Researcher: The target is a DUF3870 domain-containing protein from Bacillota: MDKRTLYITGEARTNMDNAITKIYGVFYMAFEVVEQTGEIVEVDCNATLELTRNFIRKLFLNHSILSESQFLEQEVSQRYYGSSGKAILAAYRDARQHYRQIVGQ

The starting binder is this nanobody: QVQLVESGGGLVQPGGSLRLSCAASGFTFSTFAMNWVRQPPGKGLEWVSGISASGNRTTYADSVEGRFTIIRDNDKKMVYLQMTSLKTEDTAVYYCARENVDADEYLDSGLEVEGQGTQVTVSS

Backbone model:
């Protein structure tokens, strides 16, 4: 069975002094999620370092954008010690809200 | 309706062990991450531990890491907290909690306590 997926983005405006927003003015995350469950099957962001993008992928892949939200936020808080941590949480929360609106929750 | 029923608390001496249980009903348990939170006497709620929906990843507060283990059984719809090397600072009412999901609004708080909790008292 092919699962239908959705492409959902979230953004954060952060203080302009971090490396992520210096290039683009805002931080963006893009999620591909299974429509019915919210399972994150792909995730990317506009961070400049491949290491950062890959680490963020490791944190989020294979979890539900909605029903595992506190778990994901704790993982970011406990494992990401860069100046962009607040931006990641804000962009994730924005994307989660978009998903909730789309699926009618 | 969502129900979370905690049990297994009690009085233990420092260095002792307890295993808390949480029976879940009223929602699709296997798709939610689950958490333990606690309320020490005279204090607010403190997050203790979390476990992913599949059970393949766990997280712990620094104060309990290495001493507590969170476990889930999706077939039985149960969450457990195995506590060892208990300290007097672990005295609290313990609650299990699931992710706060609200179709009408976005909430920043995250977790909501649903049950009555189970008392853990660590004392000589």
């Amino acid at each position: 069975m092919d699962k239908r997926t959705l492409y959902i983005t979230g953004e954060a405006r952060t203080n302009m002094d971090n490396a992520i927003t210096k290039i683009y003015g805002v931080f963006y995350m893009a999620f591909e999620v299974v429509e019915q469950t919210g399972e994150i099957v792909e995730v990317d962001c506009n961070a400049t370092l491949e290491l950062t993008r890959n680490f963020i992928r490791k944190l989020f892949l294979n979890h539900s954008i909605l029903s595992e939200s506190q778990f994901l936020e704790q993982e970011v808080s406990q494992r990401y010690y860069g100046s962009s941590g607040k931006a990641i949480l804000a962009a994730y929360r924005d994307a989660r809200q978009h998903y909730r609106q789309i699926v009618g929750q | 309706q969502v129900q979370l029923v905690e049990s297994g608390g009690g009085l233990v001496q420092p260095g002792g062990s307890l295993r808390l249980s949480c029976a879940a009903s009223g929602f699709t348990f296997s798709t939610f991450a689950m958490n333990w939170v606690r309320q020490p006497p005279g204090k607010g709620l403190e997050w203790v531990s979390g476990i992913s929906a599949s059970g393949n990843r766990t997280t712990y507060a620094d104060s309990v890491e290495g001493r507590f283990t969170i476990i889930r059984d999706n077939d039985k719809k149960m969450v457990y907290l195995q506590m060892t090397s208990l300290k007097t600072e672990d005295t609290a009412v313990y609650y299990c909690a699931r992710e706060n999901v609200d179709a009408d609004e976005y909430l920043d708080s995250g977790l909501e306590v649903e049950g009555q909790g189970t008392q853990v008292t660590v004392s000589s």

How does it sit?

Modeller: All structures and outcomes here are computed, and none has been measured. Numbering is sequential along each chain, with no antibody scheme. Binder residues Thr31 to Ala33 lie against the target loop at Ser67 and Glu68. Binder Arg57, Thr59 and Glu99 meet the adjoining helix, while binder Tyr106 reaches target Gln97.

Researcher: What does A103S do?

Modeller: Binder Ala103 only grazes target Arg100. Predicted binding is essentially unchanged, so the starting design remains the current lead. The serine finds no steady partner.

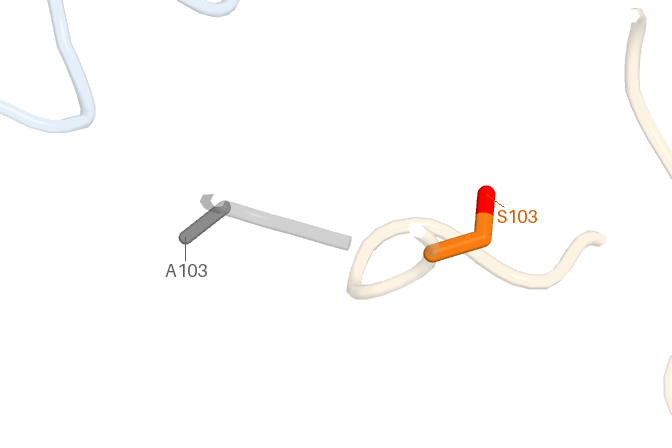
Replacement A103S, old side chain gray and new orange, with no target residue (blue in other close-ups) near enough to draw. These views use one predicted model apiece and draw its polar contacts as dashes; a bond that most other predictions lack is treated as absent in the text.

Researcher: And T58S+A103S?

Modeller: Binder Thr58 brushes target Phe71, as binder Ala103 does target Arg100. The modelled interface improves, making this the current lead. Binder Ser103 makes a backbone hydrogen bond to target Arg100, and binder Arg57 gains one to the backbone of target Lys58. Since A103S alone is neutral, T58S seems to matter, though its unchanged contact doesn't explain how.

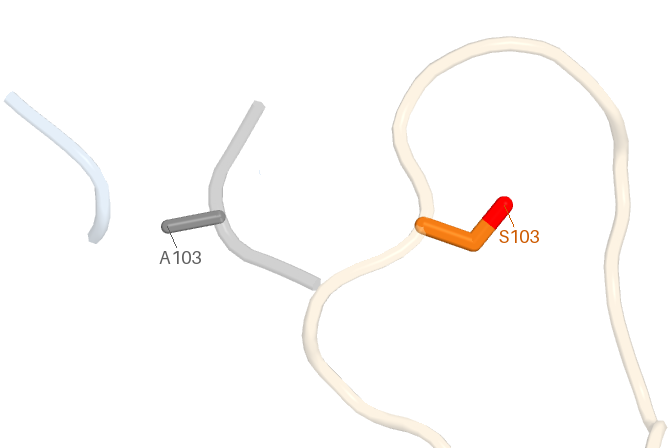
Replacement A103S, with no target residue within drawing range.

Researcher: What about T31A+L107G+S109D?

Modeller: Binder Thr31 hydrogen-bonds through its backbone to target Ser67. Binder Leu107 skims target Arg93 and Arg96, and binder Ser109 skims target Ser69, Gln70, Glu73 and Arg96. The calculation favors this variant, which becomes the current lead. On the binder, Ala31 keeps the bond, Asp109 has no steady contact, and Gly107 lies lightly against target Gln70 and Glu73. Binder Asp108 gains a hydrogen bond to that glutamine. The loop may settle differently, but no single replacement can be credited.

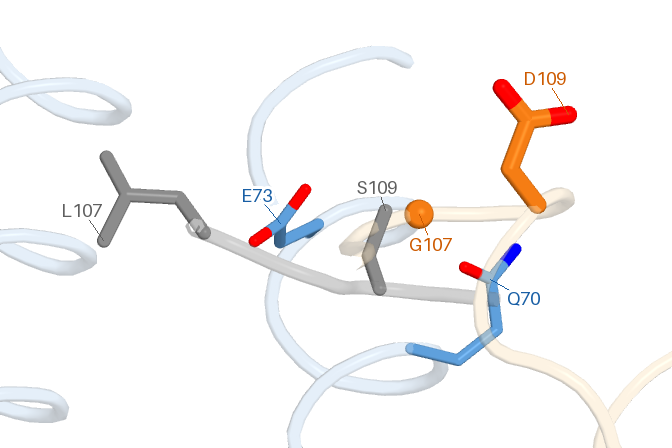
Replacements L107G+S109D with target Gln70 and Glu73.

Researcher: How does A31D+V101P+D104T fare?

Modeller: Binder Ala31 bonds to target Ser67. Binder Val101 rests on target Leu66 and Ser67 and bonds through its backbone to target Arg100, which forms a salt bridge with binder Asp104. Predicted binding is much weaker. No reliable pose emerges, so losing the salt bridge is only one possible cause.

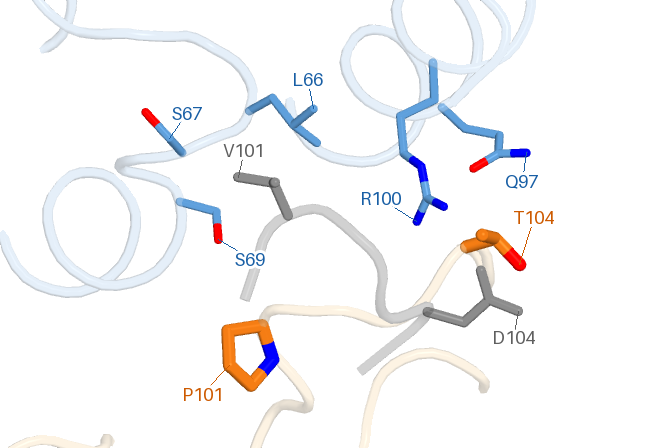
Replacements V101P+D104T with target Leu66, Ser67, Gln97 and Arg100.

Researcher: And V101P+D104S+Y106L?

Modeller: Binder Val101 and Asp104 have those same contacts, while binder Tyr106 leans on target Arg96 and hydrogen-bonds to target Gln97. The modelled interface deteriorates. The proline retains target Leu66 and the backbone bond, the leucine shifts to target Arg93, and the serine hardly reaches target Arg100. The missing charge pair plausibly contributes.

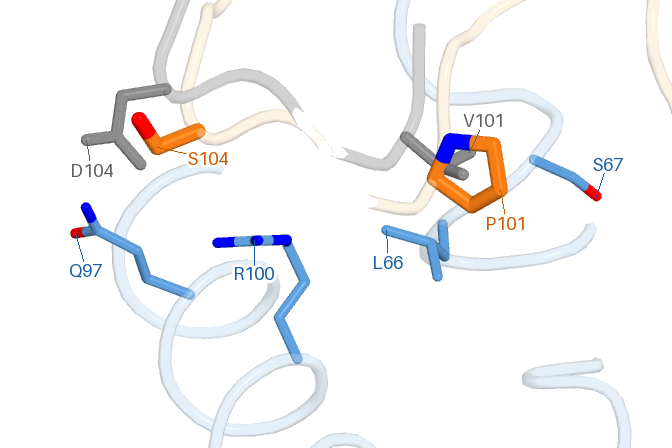
Replacements V101P+D104S beside target Leu66, Ser67, Gln97 and Arg100.

Researcher: What happens with R57G?

Modeller: Binder Arg57 hydrogen-bonds to the target's His63 and its Lys58 and Leu59 backbones, lies against its Phe71, and forms a salt bridge with its Glu75. The variant is strongly disfavored by the calculation. It cannot be placed with confidence, probably because glycine has no side chain to support that network.

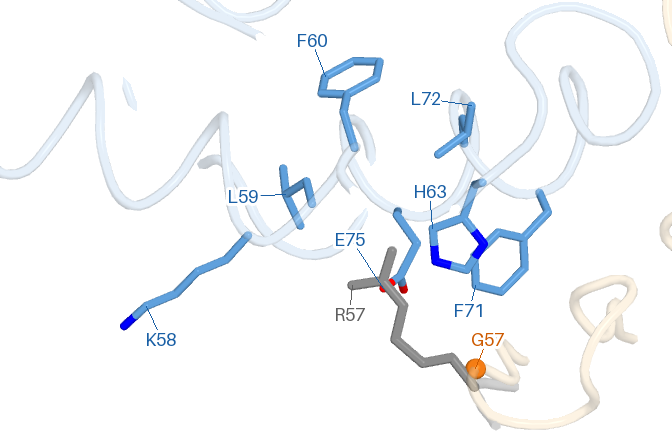
Replacement R57G among target Lys58, Leu59, His63, Phe71 and Glu75.

Researcher: And with E99S?

Modeller: Binder Glu99 nestles against target Ser67, Ser69 and Gln70, hydrogen-bonding to Ser69 and the Gln70 backbone. Predicted binding is far weaker, with no dependable pose. A carboxylate suits the exposed backbone amides at the start of a helix, and serine is probably too short to reach them.

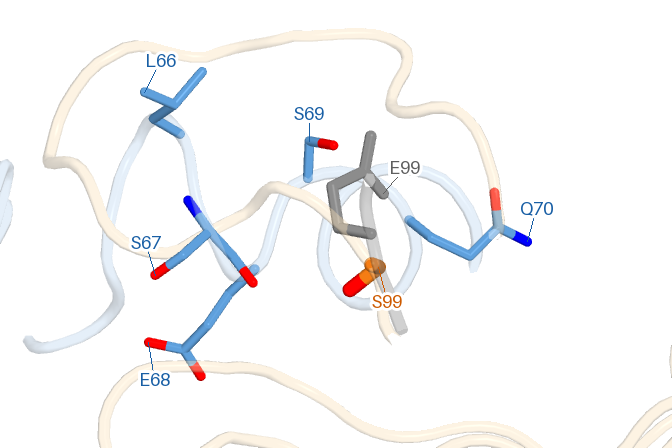
Replacement E99S alongside target Leu66 through Gln70.

Researcher: What does R57K do?

Modeller: Binder Arg57 holds the network running from target Lys58 to Glu75. The modelled interface deteriorates sharply, leaving no convincing pose. Lysine keeps the positive charge, which suggests the site needs arginine's flat guanidinium group, able to donate hydrogen bonds in several directions.

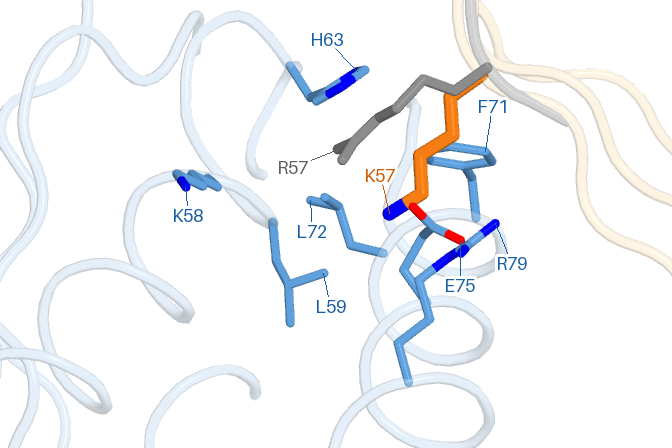
Replacement R57K with target Lys58, Leu59, His63, Glu75 and Arg79.

Researcher: How about A31H+A33K?

Modeller: Both binder alanines bond through their backbones to target Ser67, and the second also sits against target Glu68. The calculation heavily disfavors the pair and gives no trustworthy placement. Larger side chains may obstruct this close backbone approach, though either could be responsible.

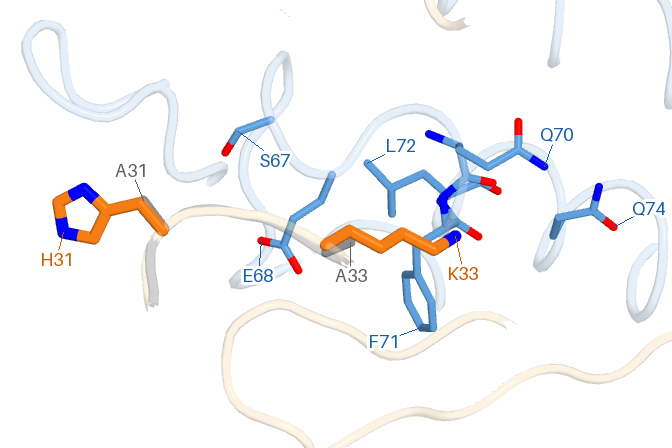
Replacements A31H+A33K near target Ser67, Glu68, Gln70 and Phe71.

Researcher: And G50T?

Modeller: Binder Gly50 makes only glancing contact with target Phe71. Predicted binding is much weaker, and the pose is unresolved. That faint contact explains little, but a branched side chain may lack room here.

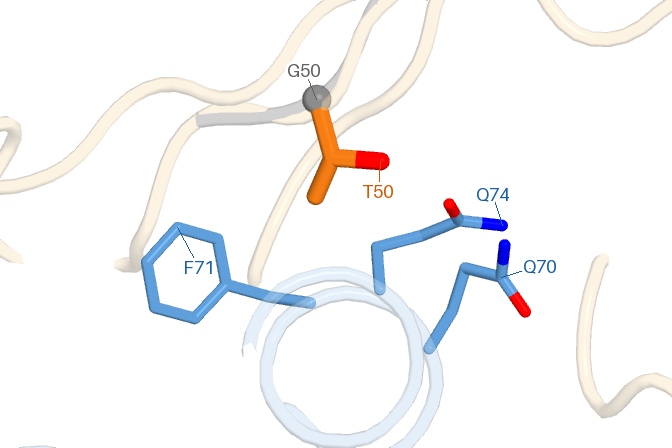
Replacement G50T with target Gln70, Phe71 and Gln74.

Researcher: What comes of S103L+D104S+G107L?

Modeller: Binder Ser103 and Asp104 hold target Arg100 by a backbone bond and a salt bridge, while binder Gly107 brushes target Gln70 and Glu73. The variant is disfavored by the calculation. Binder Leu103 rests on that arginine, the other new residues lack steady partners, and binder Asp108 loses a hydrogen bond to target Gln70. The added packing apparently cannot offset the losses.

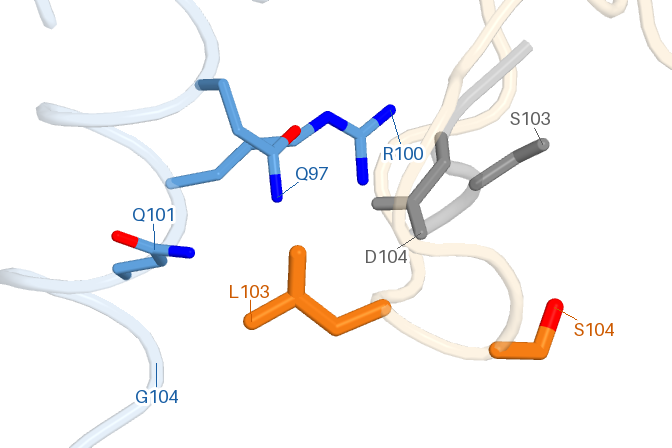
Replacements S103L+D104S near target Gln97, Arg100 and Gln101.

Researcher: What about D108L?

Modeller: Binder Asp108 hydrogen-bonds to target Gln70 through both backbone and side chain. Predicted binding is much stronger, and this becomes the current lead. The leucine itself only grazes that glutamine, but binder Asn35 now packs against it. Binder Ser103 gains a backbone bond to target Arg96, and binder Asp104 settles against target Gln97. The benefit looks indirect: removing a charge that is costly to bury may let the loop seat better.

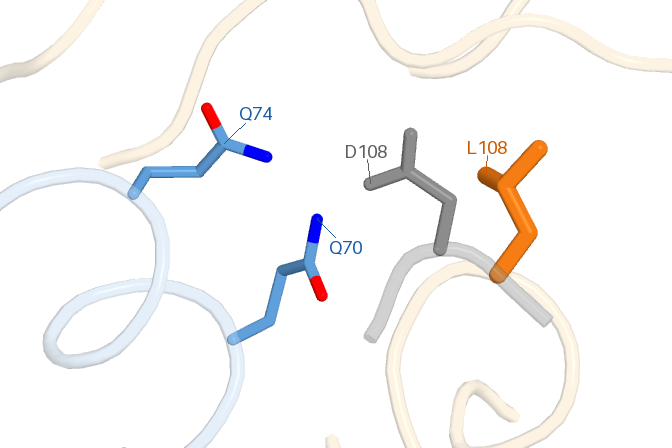
Replacement D108L with target Gln70 and Gln74.

Researcher: How does A53I+V101P do?

Modeller: Binder Ala53 fits against target Glu68 and bonds to it through the backbone, while binder Val101 contacts target Leu66, Ser67 and Arg100. The modelled interface deteriorates severely, with no credible pose. Isoleucine may crowd the glutamate, but its effect cannot be separated from the proline's.

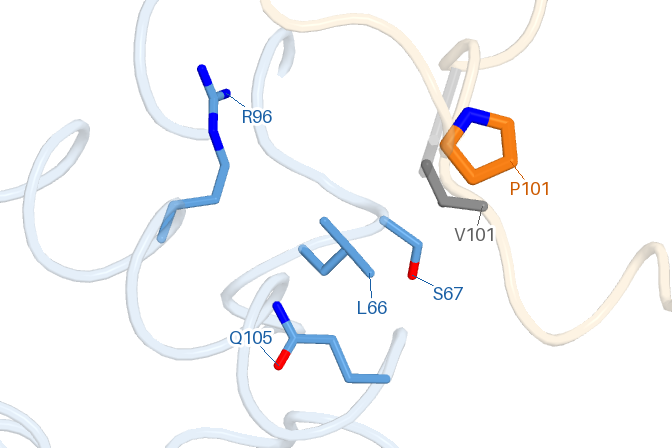
Replacement V101P with target Leu66, Ser67 and Arg96.

Researcher: And A31Y+E99S+G107W?

Modeller: Binder Ala31 bonds to target Ser67, binder Glu99 engages target Ser67 through Gln70, and binder Gly107 skims target Gln70 and Glu73. The calculation strongly disfavors this variant, and its placement is uncertain. E99S is damaging alone and could suffice, so this says little about the aromatics.

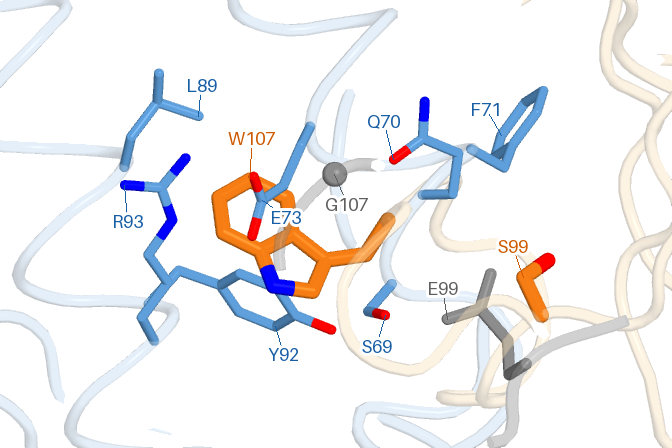
Replacements E99S+G107W among target Ser69, Gln70, Glu73, Tyr92 and Arg93.

Researcher: What does A31G+T59N+V101Q give?

Modeller: Binder Thr59 lies across target Phe71, Gln74 and Glu75, with binder Ala31 and Val101 placed as before. Predicted binding holds about level, and the current lead stays. Glycine preserves the bond to target Ser67, asparagine hydrogen-bonds to the target's Glu75 and Phe71 backbone, and glutamine retains only target Leu66. Gains and losses may cancel.

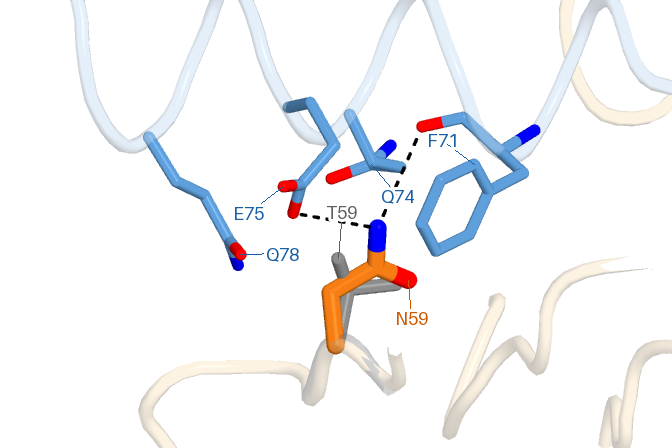
Replacement T59N beside target Phe71, Gln74, Glu75 and Gln78.

Researcher: How about A31D+N56T+V101P?

Modeller: Binder Asn56 just reaches target His63, while binder Ala31 and Val101 meet the target loop around Ser67. Predicted binding is weaker. Aspartate and proline keep their positions' backbone bonds, but proline loses the packing against target Ser67, and threonine has no steady contact. Every variant carrying V101P fares worse, which casts suspicion on it without isolating it.

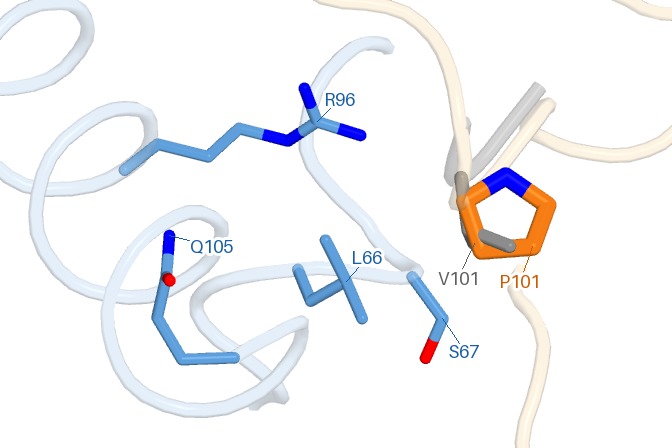
Replacement V101P near target Leu66, Ser67 and Arg96.

Researcher: And D104I?

Modeller: Binder Asp104 packs against and hydrogen-bonds to target Gln97, besides pairing with target Arg100. The modelled interface deteriorates. Isoleucine scarcely touches either, and binder Ser103 loses its bond to target Arg96, although binder Glu99 gains a salt bridge there. This polar, positively charged patch appears to prefer a carboxylate.

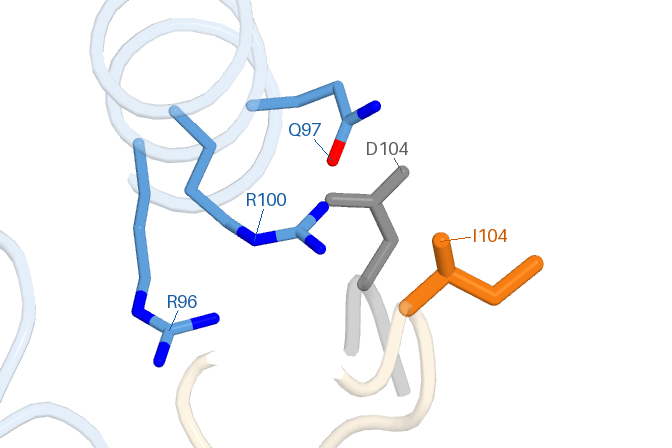
Replacement D104I with target Arg96, Gln97 and Arg100.

Researcher: Which design is best overall?

Modeller: The one carrying T31A+T58S+A103S+L107G+D108L+S109D. Its predicted binding is much stronger than the starting design's, with moderate confidence in the interface. Its sequence is: QVQLVESGGGLVQPGGSLRLSCAASGFTFSAFAMNWVRQPPGKGLEWVSGISASGNRSTYADSVEGRFTIIRDNDKKMVYLQMTSLKTEDTAVYYCARENVDSDEYGLDGLEVEGQGTQVTVSS

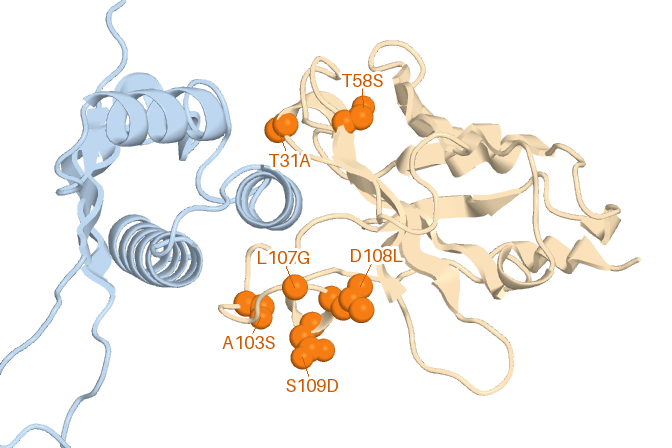
The whole final complex, target pale blue and binder pale orange, with side chains that differ from the start as orange spheres.

Researcher: What does this target want from a binder?

Modeller: The predictions favor keeping the polar anchors: binder Arg57 at target His63, Glu75 and the nearby backbone, binder Glu99 at target Ser69 and Gln70, and binder Asp104 at target Gln97 and Arg100. On the binder, they also favor glycine at 50 and leucine over aspartate at 108. Less certainly, they favor small residues at 31, 33 and 53, where the backbone does the bonding, and disfavor proline at 101. They argue against shortening 99, removing the charge at 104, or treating lysine as a substitute for arginine at 57.